# Antibody Fv design against a lumazine-binding protein

The target is a lumazine-binding protein from Desulforamulus aeronauticus, or possibly one domain of it.

Target sequence: MLILGLDLLIFQLGPNTYEKYILRKHIEKVMFVCNNYSWENYSGKEGMEFFSKDMQRILYLNDIKYNIQYIKENKVISKGYIDRINDIKTDGKKAQISLVSRRIITDIKSTADFKTLMVISLYKENNKWIIDNIIFSKKEVL

Starting Fv, with heavy (HC) and light (LC) chains each numbered sequentially: VH: QVQLQQSGPELVRPGASVKMSCKASGYTFDDYFMHWVKQRPGQALEWIGMILLVLDSTTLNQKFRGKATLNVDKSSNTAYMQLSSLTSEDSAVYYCARADEPIDYWGQGTTLTVSS VL: DIQMTQSPASLSASVGETVTITCRASENIGRYLTWYQQKQGKSPQLLVYNANNLREGVPSRFSGSGSGTQFSLKINSLQPEDFGGYFCQHHKKSPWTFGGGTKLEVK

Predicted complex (target, then binder):
């Protein structure tokens, strides 16, 4: 009853309210899959299905290309969290999400704990939300 | 020395399929993109698609969906392109090309002639 | 799709002259534009990548410039080996598209 009642209330608030709820759950899954890994199982392919083909290329060129061997050699462990979601804007076909992420990265030398503001652009294709751009702000070292 | 050696010219009938190869040497095959490009006289070159080998990720130009299929065999450092349901519009020179970010090395080209 | 408009389509010049070829993108592509040379019957060769970076081994008489939607390839003091085809390509987002090309011919 409670779960069903809450779902009905969300639907009554309008289609954009429901789509914002779907986007919130989607971005929570994306951030969990992409920012939580260990050197023992990291392949560089984790979470790539959430991104457009263009974004996969950009992520490879700017990040994955340099990191696969580094992560293995330095025994990197990454834990990622969403600190907060600031805003979700959508017309049902395109979306933009502003959030603050937190990452705790441990390697053989040290631990880094930092927050980053992210602005994420998405579009809907075949009833799936696809990330096509990410803008990062300055890291806030904790 | 980076080399991309493409398979020889093809003469085929309309409605058939053809599979072209591109054998790479002189570099670490998996670290780069492999692109395919179509060139017809009097027309701009057309990008067919690419494979990002590290991620096993293929991007195909929508114009070539249902026409072109891109594959690789990493053990032989060879990329393949299959073209199906051939028409005279498919007669062209086809290039494979390596890229780090932009395309930086091109194969010698494979000439395809589709003739009745 | 991002359309690339290249001009001129053909150009006659003498050895020693300076020529400029332009490409215009239908939308902002930043600096994600690359120039190729293609001599008749040969594969294309990379000249300038990401708008203004010369490939190693390309003579310094070649230069690229521009960003956003307007880009130029300049060839100072043309040499006999510079005659042939030239085209641009953007690599901002899929699909990649090419300019229509410029045929540079000896006058």

All structures and binding outcomes here are predictions, with no measured affinities behind them.

1. LC Ser94Tyr replaces a CDR-L3 serine that hydrogen-bonds to target Asp54 through both backbone and side chain. Predicted binding is about the same, and the starting design remains the parent sequence. The tyrosine keeps the backbone bond and rests against target Arg57, which may offset the lost side-chain bond.

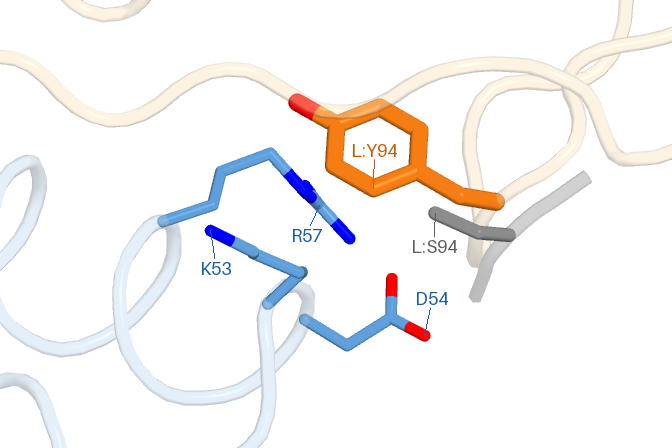
LC Ser94Tyr, with the old side chain in gray, the new one in orange, and target Lys53, Asp54 and Arg57 in blue. Only one of the repeated predictions is pictured each time, with dashes for its possible hydrogen bonds; some don't hold up in repeat predictions, and the text doesn't count them.

2. HC Thr59Gln lengthens a CDR-H2 residue that lies against target Lys53. The candidate is a far poorer predicted binder and is dropped. It has no reliable modelled pose, so contacts cannot explain the loss, though a flexible glutamine may fit this spot less well than a compact threonine.

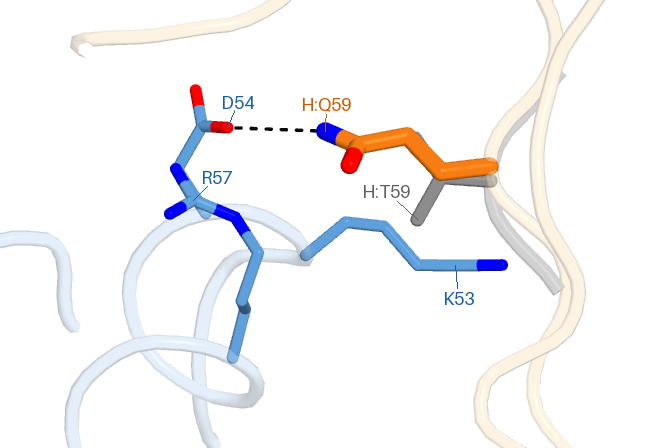
HC Thr59Gln with target Lys53, Asp54 and Arg57.

3. HC Leu52Ile moves the branch point of a CDR-H2 side chain that touches target Tyr60. This is predicted to improve binding, and the candidate becomes the parent sequence. The isoleucine reaches target Arg57 as well as Tyr60, while HC Leu55 trades contact with target Lys45 for Tyr60. The new shape probably seats the loop better against the target's helix without sacrificing hydrophobicity.

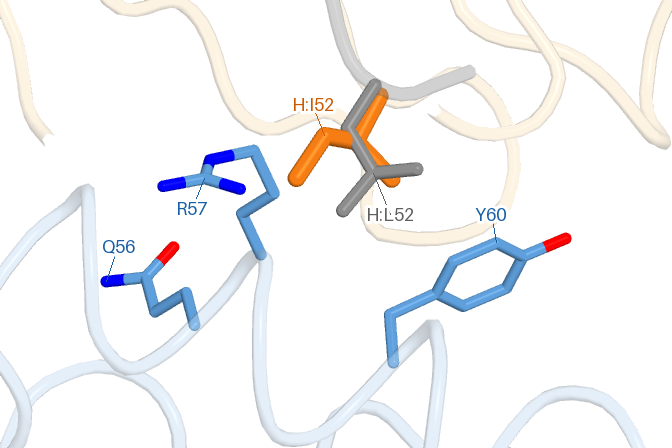
HC Leu52Ile with target Gln56, Arg57 and Tyr60.

4. HC Phe33Tyr adds a hydroxyl to the CDR-H1 ring that sits against target Arg57, Tyr60 and Leu61. The replacement is predicted to impair binding greatly and is not kept. Target Tyr60 loses its contacts with this ring and HC Ile52, along with its hydrogen bond to the HC Asp31 backbone, and HC Leu55 leaves target Met48. New backbone bonds join HC Val54 to target Lys45 and LC His91 to target Arg57, but apparently cannot make up for the disturbed packing.

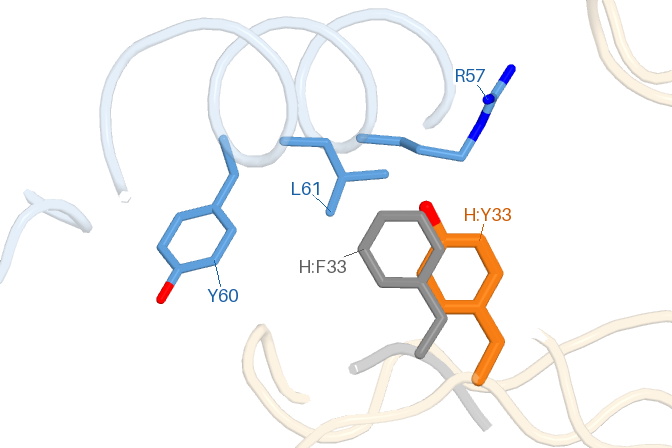
HC Phe33Tyr with target Arg57, Tyr60 and Leu61.

5. HC Glu101Thr puts a short, neutral residue in place of a CDR-H3 glutamate that touches target Leu61. Predicted binding falls sharply, so the glutamate stays. No dependable pose emerges. The lost negative charge may matter on a target surface rich in lysine and arginine.

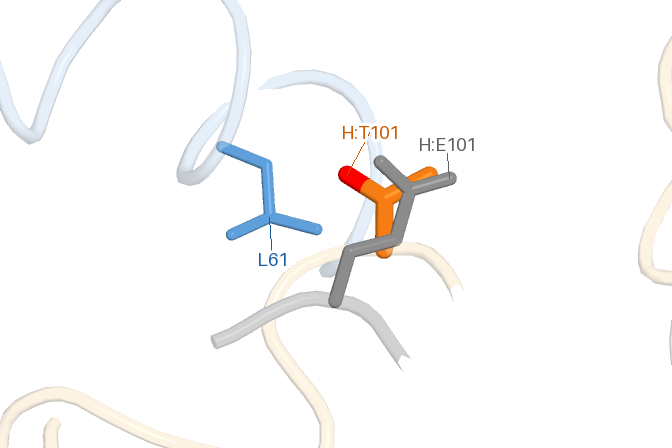
HC Glu101Thr with target Leu61.

6. HC Phe33Trp enlarges the ring that meets target Arg57, Tyr60 and Leu61. The result is a much poorer predicted binder, and the parent sequence stands. The complex is too uncertain to assign contacts, but the indole may be too bulky for a space that suits a phenyl ring.

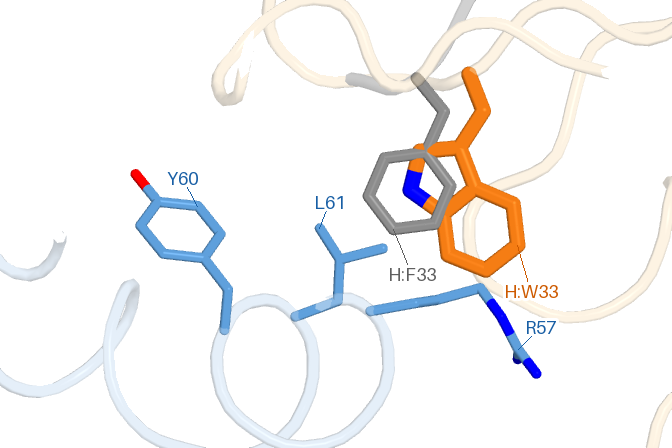
HC Phe33Trp with target Arg57, Tyr60 and Leu61.

7. HC Ser57Gly and HC Asp100Leu come together. The CDR-H2 serine hydrogen-bonds to target Gln56, and the CDR-H3 aspartate forms a salt bridge with target Lys65. The pair is predicted to impair binding severely and is discarded. There is no trustworthy pose, and neither new residue has a side chain able to make the old polar contact. Either loss, or both, could be responsible.

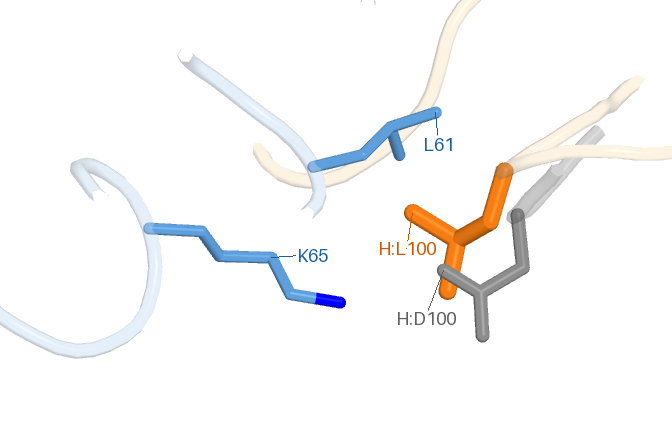
HC Asp100Leu with target Leu61 and Lys65.

8. HC Glu101Asp shortens the acidic side chain beside target Leu61 by one carbon. Predicted binding is essentially unchanged, and the parent sequence keeps its glutamate. The aspartate still touches target Leu61 and adds a salt bridge to target Arg57. Set against the threonine result, this suggests that charge matters more here than exact length.

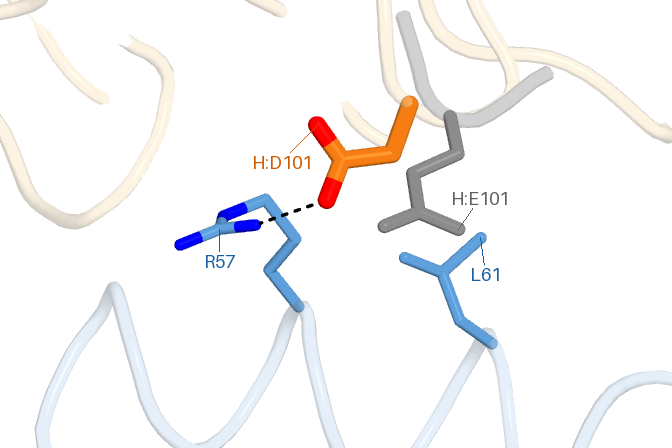
HC Glu101Asp with target Arg57 and Leu61.

9. HC Leu55Ser replaces a CDR-H2 leucine nestled among target Met48, Gln56 and Tyr60. This candidate is a far poorer predicted binder and is set aside. Its placement on the target is uncertain. A small, polar serine probably cannot cover the methionine and aromatic surfaces that leucine buries.

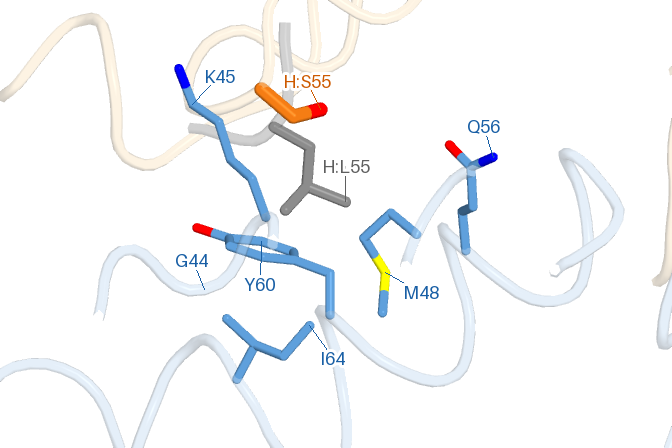
HC Leu55Ser, laid onto the parent's pose, with nearby target residues including Lys45, Met48, Gln56 and Tyr60.

10. LC Ser94Glu introduces an acid where serine makes its hydrogen bonds to target Asp54. A large loss of binding is predicted, and the replacement is not carried forward. No reliable pose is available, but repulsion from target Asp54 is a plausible cause, since the larger, uncharged tyrosine is tolerated.

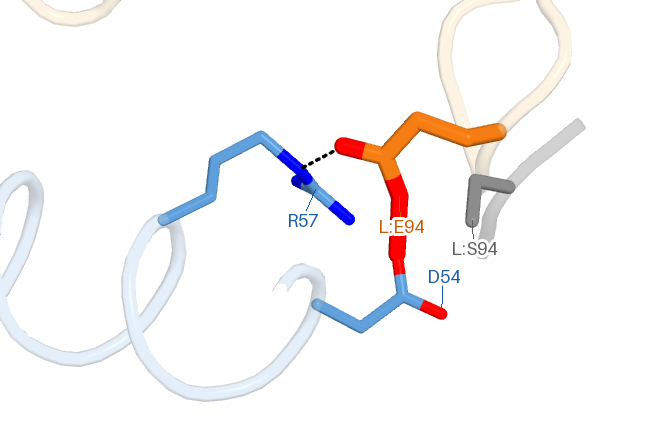
LC Ser94Glu with target Asp54 and Arg57.

11. HC Ile52Thr is paired with LC Ser94Gly. The isoleucine lies against target Arg57 and Tyr60, and the serine bonds to target Asp54. Together they are predicted to impair binding greatly, and neither is kept. The binding mode is unresolved. Threonine may weaken the nonpolar packing and glycine may loosen CDR-L3, but their effects cannot be separated.

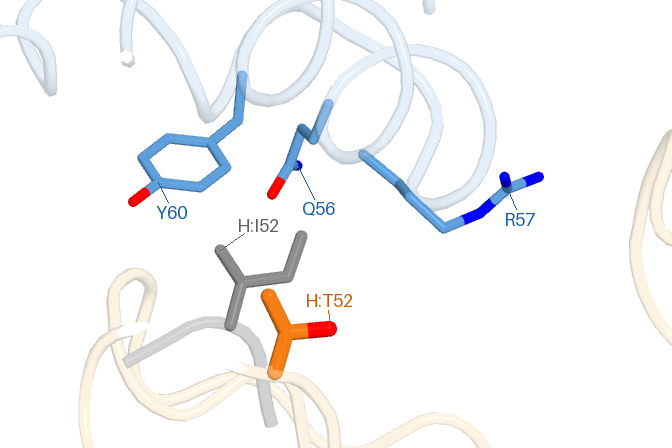
HC Ile52Thr with target Gln56, Arg57 and Tyr60.

12. HC Glu101Ser exchanges the glutamate next to target Leu61 for a small hydroxyl-bearing residue. It gives a much poorer predicted binder, leaving the parent sequence as it is. New contacts cannot be assigned with confidence. Like threonine, serine lacks the carboxylate, and a hydroxyl appears to be no substitute.

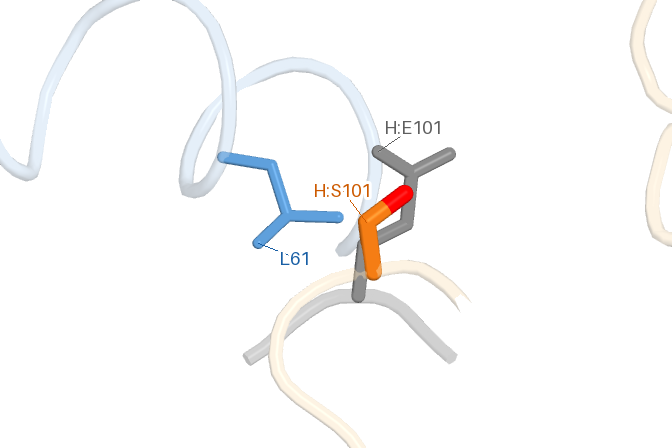
HC Glu101Ser with target Leu61.

13. HC Glu101Phe offers an aromatic ring where the glutamate touches target Leu61. Predicted binding is severely impaired, and the candidate is dropped. It yields no credible pose. A hydrophobic partner for the leucine does not seem to be enough, which again points to a need for negative charge, perhaps to complement target Arg57.

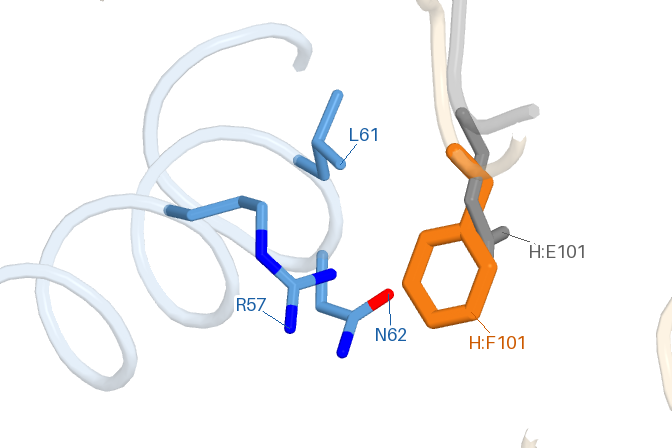
HC Glu101Phe with target Arg57, Leu61 and Asn62.

14. HC Phe33Thr puts a small, branched residue in place of the ring contacting target Arg57, Tyr60 and Leu61. It is predicted to impair binding, though less than tyrosine or tryptophan, and is not kept. The threonine only grazes target Leu61. HC Asp31 and HC Ile52 lose hold of target Tyr60, and HC Asp56 loses its salt bridge to target Lys45. That lysine instead meets HC Leu55 and the HC Val54 backbone, while the LC His91 backbone bonds to target Arg57. Underfilling this site may cost less than crowding it.

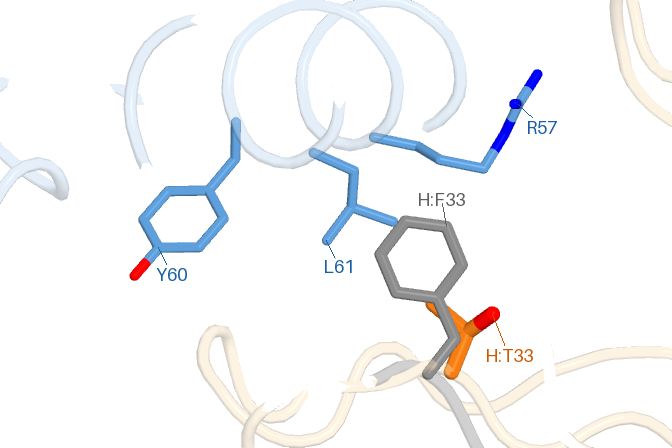
HC Phe33Thr with target Arg57, Tyr60 and Leu61.

15. HC Asp100Gln and LC Ser94Met change the aspartate salt-bridged to target Lys65 and the serine bonded to target Asp54. The candidate is a better predicted binder, and both replacements enter the parent sequence. The glutamine hydrogen-bonds to target Lys65 and lies along it. The methionine keeps the backbone bond to target Asp54 and packs against target Lys53 and Asp54. Target Arg57 gains contact with HC Glu101 and loses it with LC Trp96. Added packing with polar bonds retained may explain the gain, but neither replacement can be credited alone.

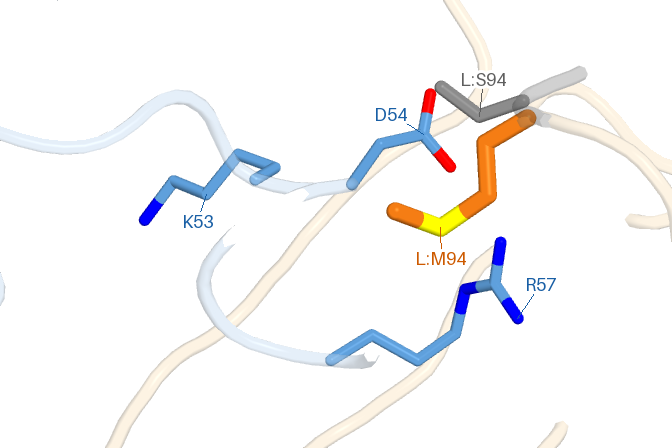
LC Ser94Met with target Lys53, Asp54 and Arg57.

16. HC Val54Tyr places a large aromatic residue at a CDR-H2 position where valine touches only target Tyr60. The replacement is predicted to improve binding and joins the parent sequence. The tyrosine contacts target Ser43, Lys45, Tyr60, Ile64 and Ile68. Its hydroxyl bonds to the target Ser43 backbone, and its own backbone bonds to target Lys45. HC Ser57 also gains a hydrogen bond to target Lys53. Bridging the target's loop and helical surface probably outweighs what is lost: HC Ile52 against target Tyr60, HC Leu55 against target Ile64, and the salt bridge from HC Asp56 to target Lys45.

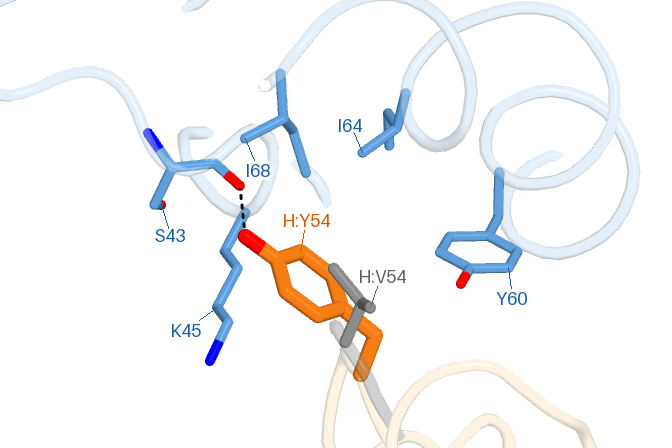
HC Val54Tyr with target Ser43, Lys45, Tyr60, Ile64 and Ile68.

17. HC Thr58Ile alters a CDR-H2 residue whose backbone hydrogen-bonds to target Lys53. It makes no appreciable difference to predicted binding, so threonine stays. The bond persists with isoleucine, and the side chain probably matters little because the contact runs through the main chain.

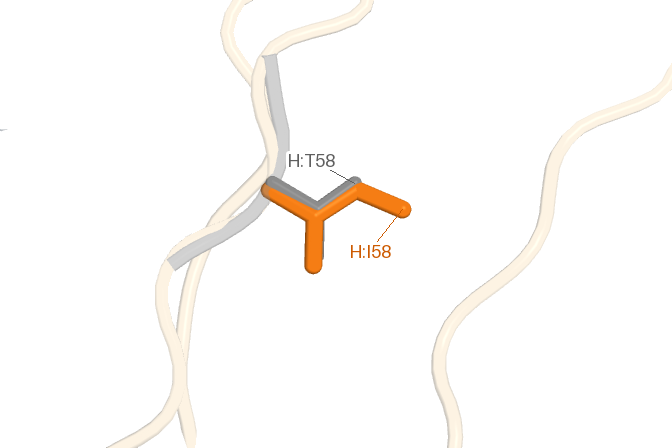
HC Thr58Ile, with no target residue close enough to be drawn.

The best design overall is candidate 16, which carries HC Leu52Ile, HC Val54Tyr, HC Asp100Gln and LC Ser94Met. It is a far better predicted binder than the starting Fv, and its interface is modelled with confidence.

Final sequence: VH: QVQLQQSGPELVRPGASVKMSCKASGYTFDDYFMHWVKQRPGQALEWIGMIILYLDSTTLNQKFRGKATLNVDKSSNTAYMQLSSLTSEDSAVYYCARAQEPIDYWGQGTTLTVSS VL: DIQMTQSPASLSASVGETVTITCRASENIGRYLTWYQQKQGKSPQLLVYNANNLREGVPSRFSGSGSGTQFSLKINSLQPEDFGGYFCQHHKKMPWTFGGGTKLEVK

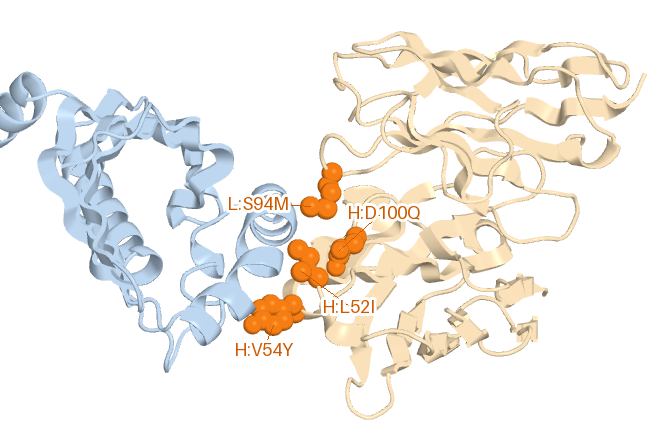
The final complex, with the target in pale blue, the binder in pale orange, and side chains that differ from the start as orange spheres.

The predictions favor a binder that fits closely around target Arg57, Tyr60 and Leu61. Phenylalanine suits HC 33 better than any alternative tried, isoleucine is preferred to leucine at HC 52, and hydrophobic leucine at HC 55 covers target Met48. HC 54 has room for a tyrosine that reaches from target Ser43 to Ile64 and Ile68.

Around this core, they favor an acid at HC 101, where the final design's glutamate forms a salt bridge with target Arg57. Glutamine at HC 100, facing target Lys65, and methionine at LC 94, facing target Lys53 and Asp54, are favored as a pair. The predictions argue against enlarging or shrinking HC Phe33, neutralizing HC Glu101, and placing serine at HC 55, glutamine at HC 59 or glutamate at LC 94. They also disfavor removing the polar side chains at HC 57 and HC 100 together, and combining threonine at HC 52 with glycine at LC 94.